# Editing a helical minibinder against a glycosyl transferase family 28 domain protein

The starting design was a 75-residue, three-helix minibinder directed at a glycosyl transferase family 28 C-terminal domain-containing protein from Bacteroidota.

Target sequence: MIFITIGTQAPFNRLIKIIDSVAKQFPNDSFIAQTLNGSYEPSNLTTVNFLTPRDFDDLFNDADLIISHAGMGTIISALTRNKPLLVMPRQATLSEHRNDHQLATAKKFQELNCIHVARNELELSSTLTKMLDDKILTC

Starting design: QSWERFLKLEYYKNPKEQLRLLRELLKELEKEEKELEKEPRDKKELEKVRKLIEAAKYFIPMVLEEIEEEAKENQ

Predicted complex (target, then binder):
Amino acid sequence: MIFITIGTQAPFNRLIKIIDSVAKQFPNDSFIAQTLNGSYEPSNLTTVNFLTPRDFDDLFNDADLIISHAGMGTIISALTRNKPLLVMPRQATLSEHRNDHQLATAKKFQELNCIHVARNELELSSTLTKMLDDKILTC
Amino acid sequence: QSWERFLKLEYYKNPKEQLRLLRELLKELEKEEKELEKEPRDKKELEKVRKLIEAAKYFIPMVLEEIEEEAKENQ
């Protein structure tokens, strides 16, 4: 199972759109996405708008791969649970975040070999496709 | 054990609470690192603890900056 989580504060349509398009190519993989009432309605993902802390922890623990933004809680949770993590950072220039801290965060933890990073939509699509084709999820 | 309460950092929106949890996490991780260095049982657990120490050290100043920025906005 692949769990897409986006934090607790805002939708992340740019991320969800790309994962939806990739999921169409992998119908035998289960994709569950936290969407927070985002305007984009995916066709190839199982969506959940809001999760209780217990349901979130259960999905996070069940996942073979986490796909997310480059948030503090997500990175710490993935490291604590030894979960493979692929992030695309939110960008202030796209009004997705207040600043560009997530860009710096993604770079730092990629350099530590802790996470996979996709800097943009093209990298997200190609990186996720390769990870699923090769079945190599760990760093 | 104590790691489970830190998994809740995803839910905490208050940066002062995040900072408190990060500092507690760092203190406990540094203690765990010292214990693991005495016992060469599982290098994977030591590596994980060290990565989490780096994470806490990275995020603490970032959360402090958010607290200071919020204080300026309220002036």

All three binder helices met the target helix running from M72 to R81. The first also reached target P53 and F56, and the third extended to target R98, H101, T105, K108 and F109. All structures, and all verdicts on whether binding rose, fell or held, were computed rather than measured. Each round edited the best design so far, called the parent sequence. Residues belong to the binder unless marked as the target's.

## 1. L22R+E66H

L22, in helix 2, rested against target M72, while E66, in helix 3, had no lasting contact. The L22R+E66H variant was predicted to be a far worse binder than the parent sequence. R22 still reached target M72, but Q18 lost it, and H66 found no partner. A charge beside this nonpolar side chain was plausibly costly, although the edits were not separated.

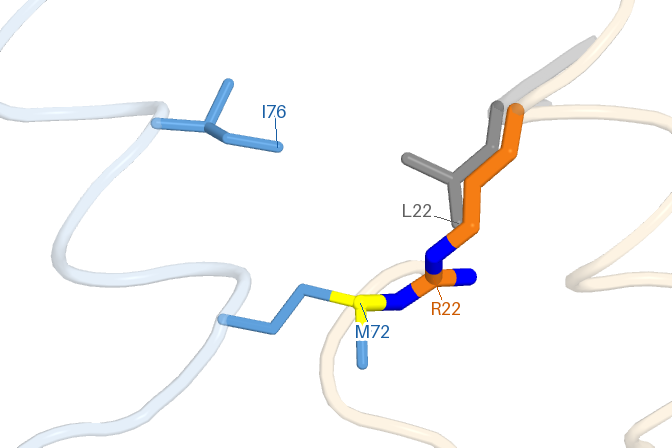
L22R is shown near target M72 and I76, with the old side chain gray, the new one orange and target residues blue. In every panel, a dashed line is a polar contact in that particular model; the text goes by what most predictions agree on, which may be fewer bonds.

## 2. E54K+E66N

In helix 3, E54 formed a salt bridge with target K108, and E66 was unengaged. Given E54K+E66N, the variant was expected to fall short of the parent sequence. K54 only grazed target L112, and N66 only grazed target H101. Replacing an attractive charge pair with like charges probably contributed.

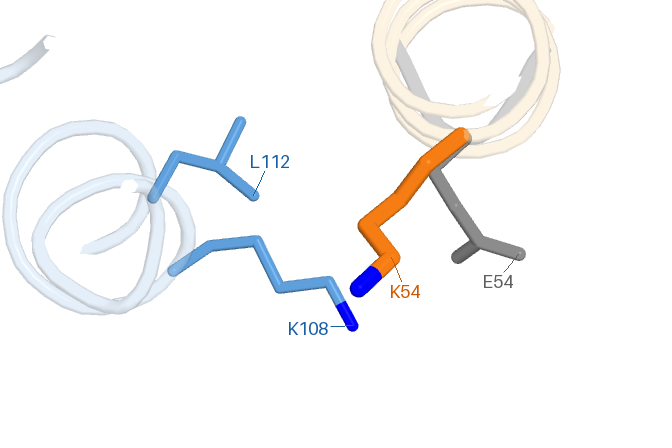
E54K is shown with target K108 and L112.

## 3. L7I+E10Y

In helix 1, L7 lay against target S77, T80 and R81, while E10 touched target G73 and hydrogen-bonded to target T74. With L7I+E10Y, the target was predicted to be held about equally tightly, and the parent sequence stayed. I7 moved to target P53 and F56. Y10 hydrogen-bonded to target T5, Q34 and the G7 backbone, and contacted target T8, F56 and G73. These gains may have only offset the contacts surrendered.

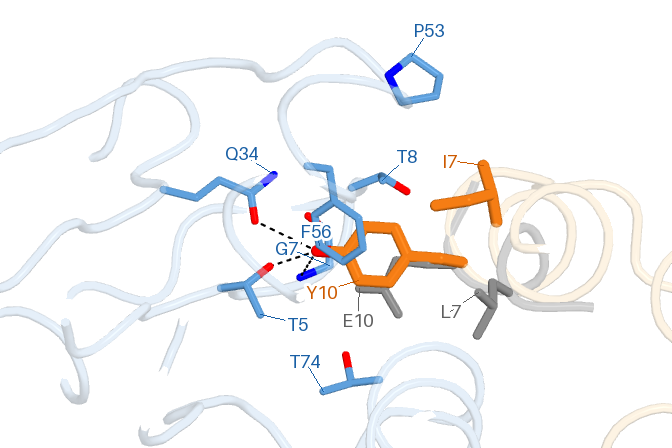
L7I+E10Y is shown with target T5, G7, T8, Q34, P53, F56 and T74.

## 4. L7T+E10Y

The same residues were edited: L7, beside target S77, T80 and R81, and E10, bonded to target T74. In the models, L7T+E10Y seemed to help binding, and the variant became the parent sequence. Y10 made the same contacts as in round 3, but T7 stayed by target S77 and hydrogen-bonded to target R81. Only position 7 distinguished the two variants, so threonine was favored over isoleucine alongside Y10, probably because its hydroxyl suited these polar neighbors.

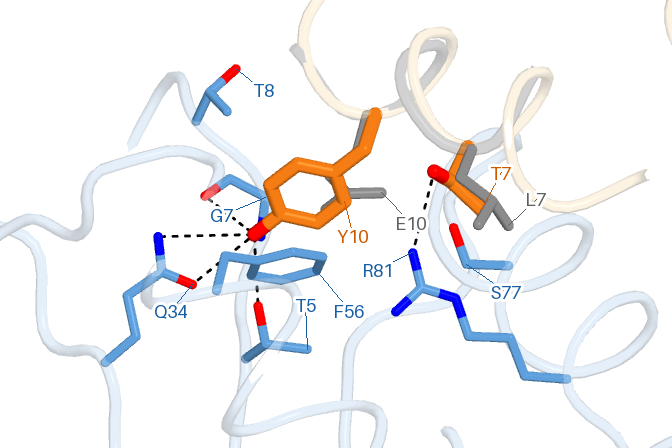
L7T+E10Y is shown with target T5, G7, T8, Q34, F56, S77 and R81.

## 5. K48Q+E65L

In helix 3, K48 hydrogen-bonded to the target T80 backbone and touched target N82, while E65 brushed target H101. Swapping in K48Q+E65L was predicted to leave a much weaker binder. Q48 made no stable contact, and L65 remained marginal. The binder shifted, with W3 moving to target L79, F109 and C114, and T7 leaving target S77 and R81. This rearrangement may explain the loss, but neither edit could be singled out.

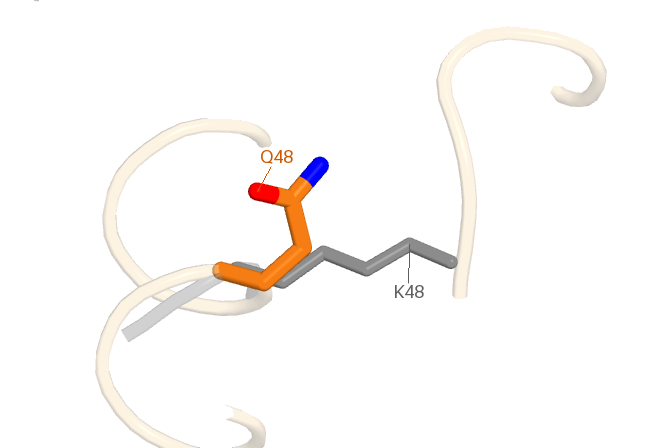
K48Q is shown with the old binder overlaid on the new pose and no target residue close enough to draw.

## 6. F6M+L9W

In helix 1, F6 skimmed target I76, and L9 covered target M72 and I76. If tested, F6M+L9W was expected to come out roughly level with the parent sequence, which was retained. M6 had no persistent contact, and W9 scarcely met target M72. T7 moved to target I76 and T80, and K8 formed a salt bridge with target D57, possibly compensating for the lost packing.

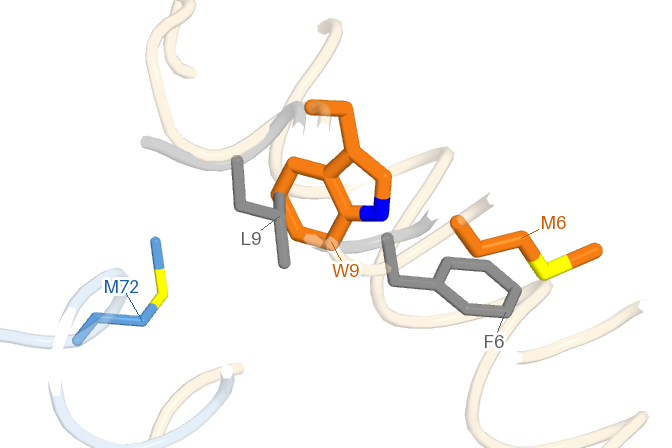
F6M+L9W is shown near target M72, with the old binder overlaid on the new pose.

## 7. L9A+Y10L

L9 contacted target M72 and I76, and Y10 was bonded to target T5, G7 and Q34. The L9A+Y10L variant was predicted to bind about as well as the parent sequence and was not adopted. A9 lost contact, but L10 took up target I76, and Y11 gained a hydrogen bond to target T5. Neighbors apparently could stand in for one another, so the Y10 network was not indispensable.

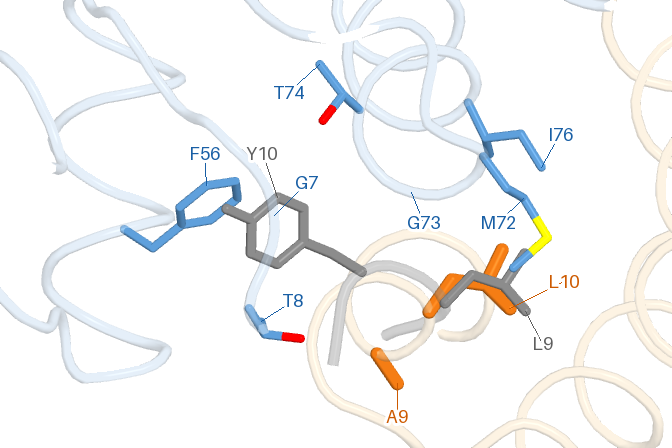
L9A+Y10L is shown with target G7, T8, F56, M72, G73, T74 and I76.

## 8. W3R+L52D

W3, in helix 1, leaned on target T80, and L52, in helix 3, on target L79 and T80. Given W3R+L52D, predicted binding fell far short of the parent sequence. R3 retained target T80, whereas D52 hardly reached target L79. A short, charged side chain facing a hydrophobic surface was the likelier cause, though W3R may have contributed.

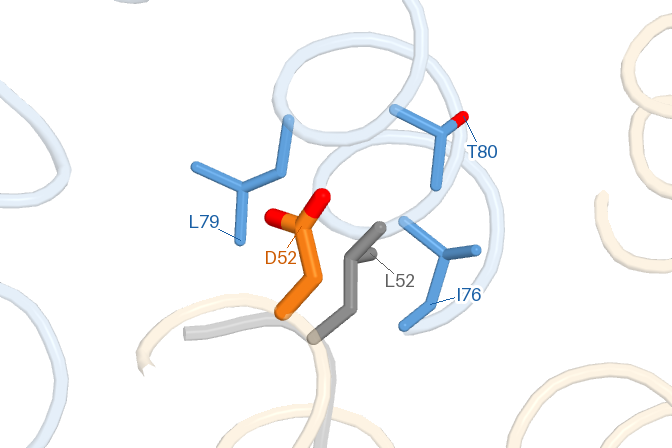
L52D is shown with target I76, L79 and T80.

## 9. K48Y+Y58M

K48 was bonded to the target T80 backbone. Y58, also in helix 3, hydrogen-bonded to target T105 and lay across target K108 and F109. With K48Y+Y58M, the target was expected to be held much more weakly. Y48 found the target L79 backbone and touched target N82. M58 kept target K108 and F109 but lost target T105. Methionine has neither ring nor hydroxyl, a plausible reason for the decline, although the bulkier residue at 48 could also have mattered.

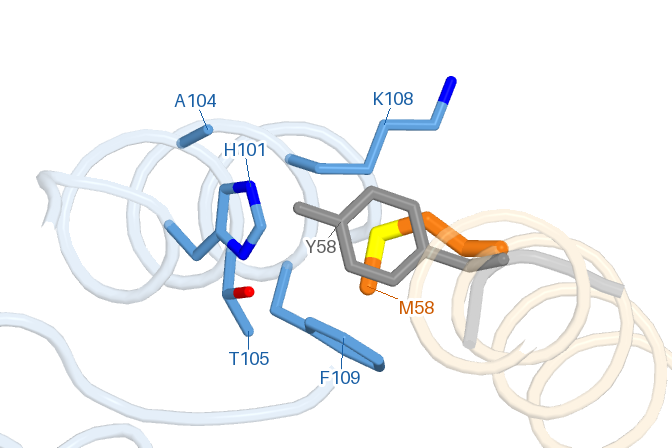
Y58M is shown with target H101, A104, T105, K108 and F109.

## 10. Y10Q+L22Y

Y10 reached target T5, G7 and Q34, and L22 sat against target M72. Computationally, Y10Q+L22Y seemed to hurt binding. Q10 kept target F56 and G73 but traded the tyrosine's hydrogen bonds for bonding to target S77. Y22 touched target M72 and I76, while L9 lost both and Q18 lost target M72. Because Y10 had been replaceable in round 7, crowding by Y22 was a reasonable but unconfirmed explanation.

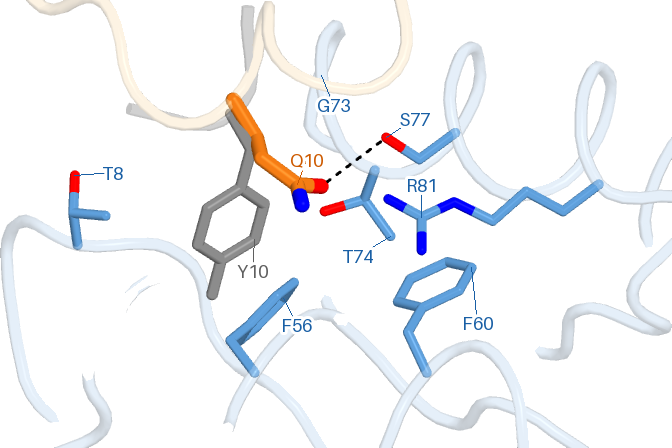
Y10Q is shown with target T8, F56, F60, G73, T74, S77 and R81.

## 11. W3P+F6A

Near the start of helix 1, W3 rested on target T80, and F6 only skimmed target I76. Swapping in W3P+F6A gave a stronger predicted binder, which became the parent sequence. P3 kept target T80 and made a backbone hydrogen bond to target R81, while A6 fitted against target I76 and S77. T7 gained contact with target P53 and a hydrogen bond to target D57. Removing two bulky rings probably let the helix seat more closely, and proline is well tolerated in a helix's first turn. The credit belonged to the pair.

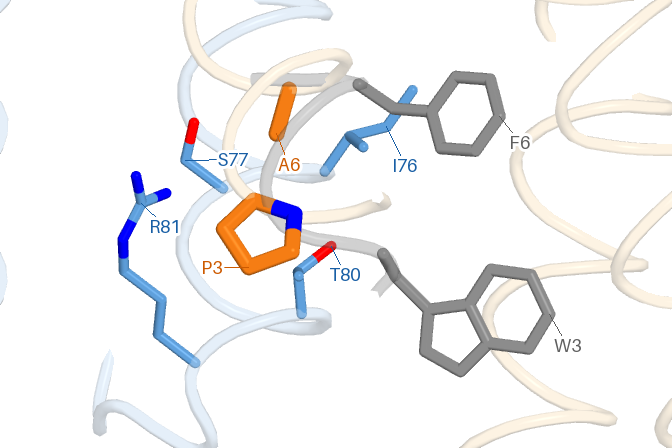
W3P+F6A is shown with target I76, S77, T80 and R81.

## 12. S2F+L52I

S2, in helix 1, brushed target T80, and L52 contacted target I76 and L79. S2F+L52I was predicted to come out about level with the parent sequence and was set aside. F2 settled on target T80 and I52 on target L79 and T80, while K51 lost target N113 and C114. Unlike aspartate, isoleucine preserved the hydrophobic character of position 52, which probably explained its tolerance.

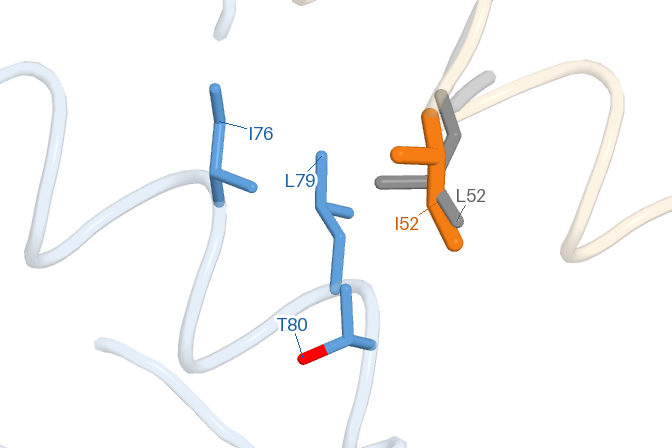
L52I is shown with target I76, L79 and T80.

## 13. Y10F+F59L

Y10 was bonded to target T5, G7 and Q34, while F59, in helix 3, spanned target M72, I76, T105 and F109. The Y10F+F59L variant was modelled as a far worse binder than the parent sequence. The binder moved: F10, lacking the hydroxyl, touched only target G73 and I76, and A6 lost its contacts. L59 no longer reached target T105. Weakening two separate anchors together may have unsettled the fit.

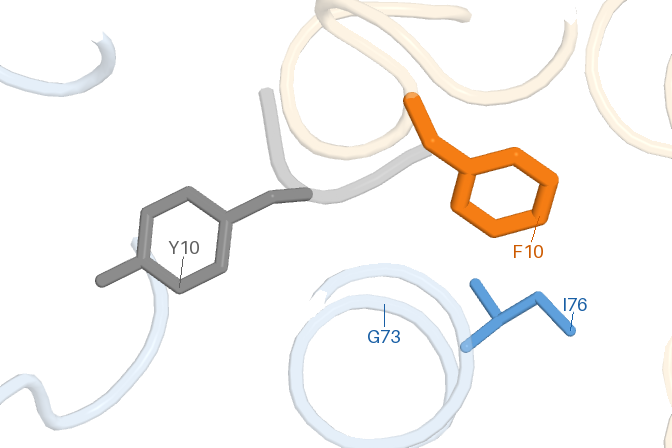
Y10F is shown with target G73 and I76, with the old binder overlaid on the new pose.

## 14. K48A+E66R

K48 hydrogen-bonded to the target T80 backbone, and E66 now formed a salt bridge with target R98. Given K48A+E66R, predicted binding roughly equalled that of the parent sequence, which stayed in place. A48 lost contact, and R66 put a like charge near target R98, while S2 and L52 picked up target T80. Neither original interaction seemed essential here, cautioning against blaming rounds 5 and 9 simply on the missing lysine.

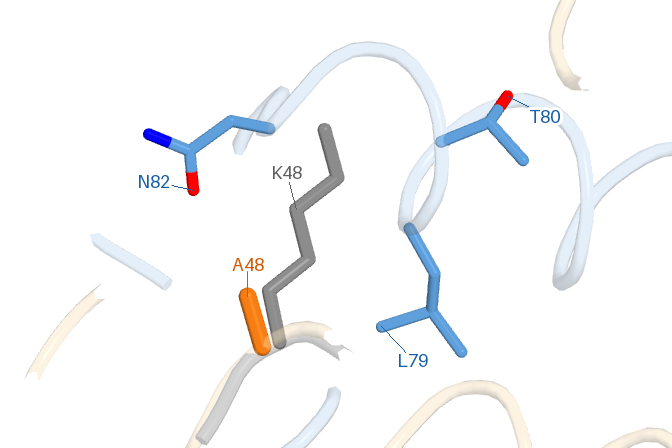
K48A is shown with target L79, T80 and N82.

## 15. E65D+E66R

E65 grazed target H101, and E66 paired with target R98. With E65D+E66R, the target was expected to be held about as tightly, so the parent sequence was kept. Neither new residue maintained a contact. The salt bridge again appeared dispensable, perhaps because water competes effectively for charges at an interface's edge.

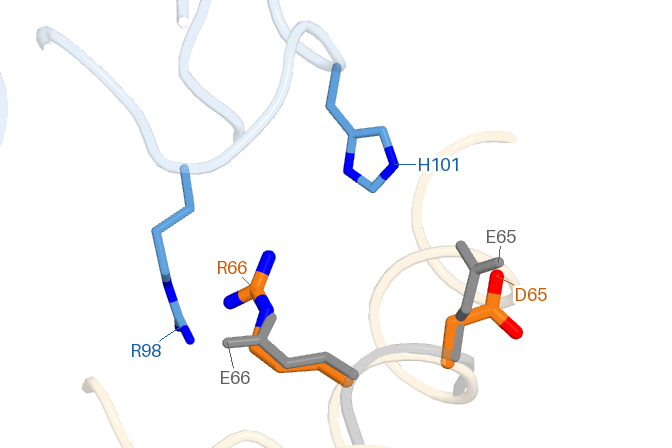
E65D+E66R is shown with target R98 and H101.

## 16. L9F+F59G

L9 and F59 both contacted target M72 and I76, with F59 extending to target T105 and F109. In the prediction, L9F+F59G seemed to weaken binding. F9 added target G73, but G59 scarcely reached target M72, which Q18 and L22 also lost. Glycine probably left a hydrophobic gap and loosened the helix. The decline was smaller than in round 13, so side-chain size at 59 could not alone account for both results.

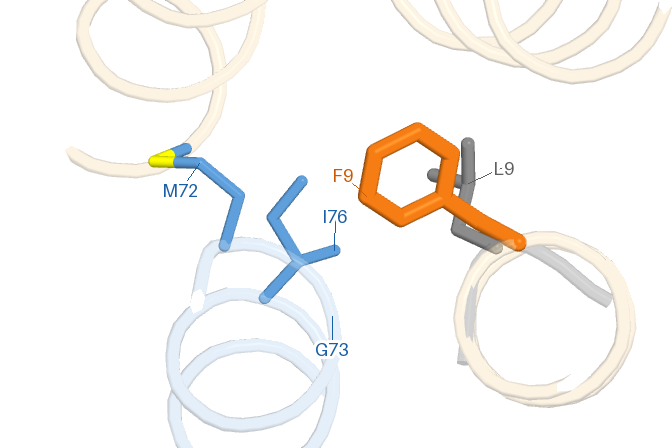
L9F is shown with target M72, G73 and I76.

## What the predictions favor

The best design was W3P+F6A+L7T+E10Y, from rounds 4 and 11. It was predicted to bind better than the starting design, with a confidently modelled interface.

Final design: QSPERATKLYYYKNPKEQLRLLRELLKELEKEEKELEKEPRDKKELEKVRKLIEAAKYFIPMVLEEIEEEAKENQ

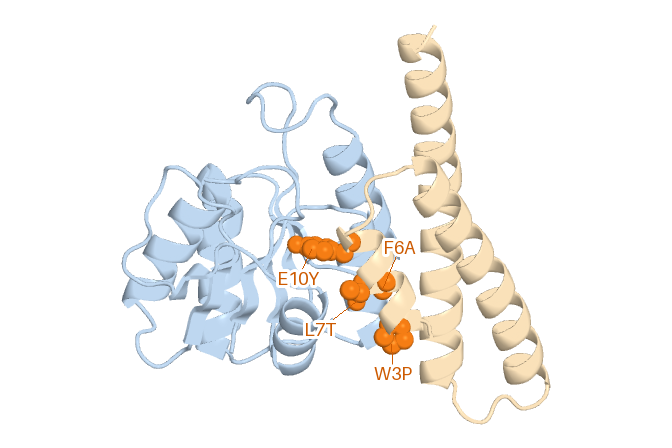
The final complex is shown with the target pale blue, the binder pale orange and the side chains changed from the start as orange spheres.

The predictions favored a nonpolar core over target M72, I76, L79 and F109: leucine at binder position 22, leucine or isoleucine at 52, and phenylalanine at 59. They also favored tyrosine at 58, bonded to target T105, and perhaps glutamate at 54, near target K108. These preferences were inferred from paired edits.

In helix 1, the favored arrangement placed compact P3 and A6 against the target's I76 to R81 stretch, with a small polar threonine at 7 bonding to target D57 and R81. Tyrosine at 10 linked target T5, G7 and Q34, though leucine was tolerated alongside A9. Positions 9 and 66 accepted varied side chains, and 48 accepted alanine, although variants with glutamine or tyrosine there fared much worse.

The predictions argued against charges at 22 or 52, extra bulk at 22, lysine at 54, and removal of the aromatic rings at 58 and 59.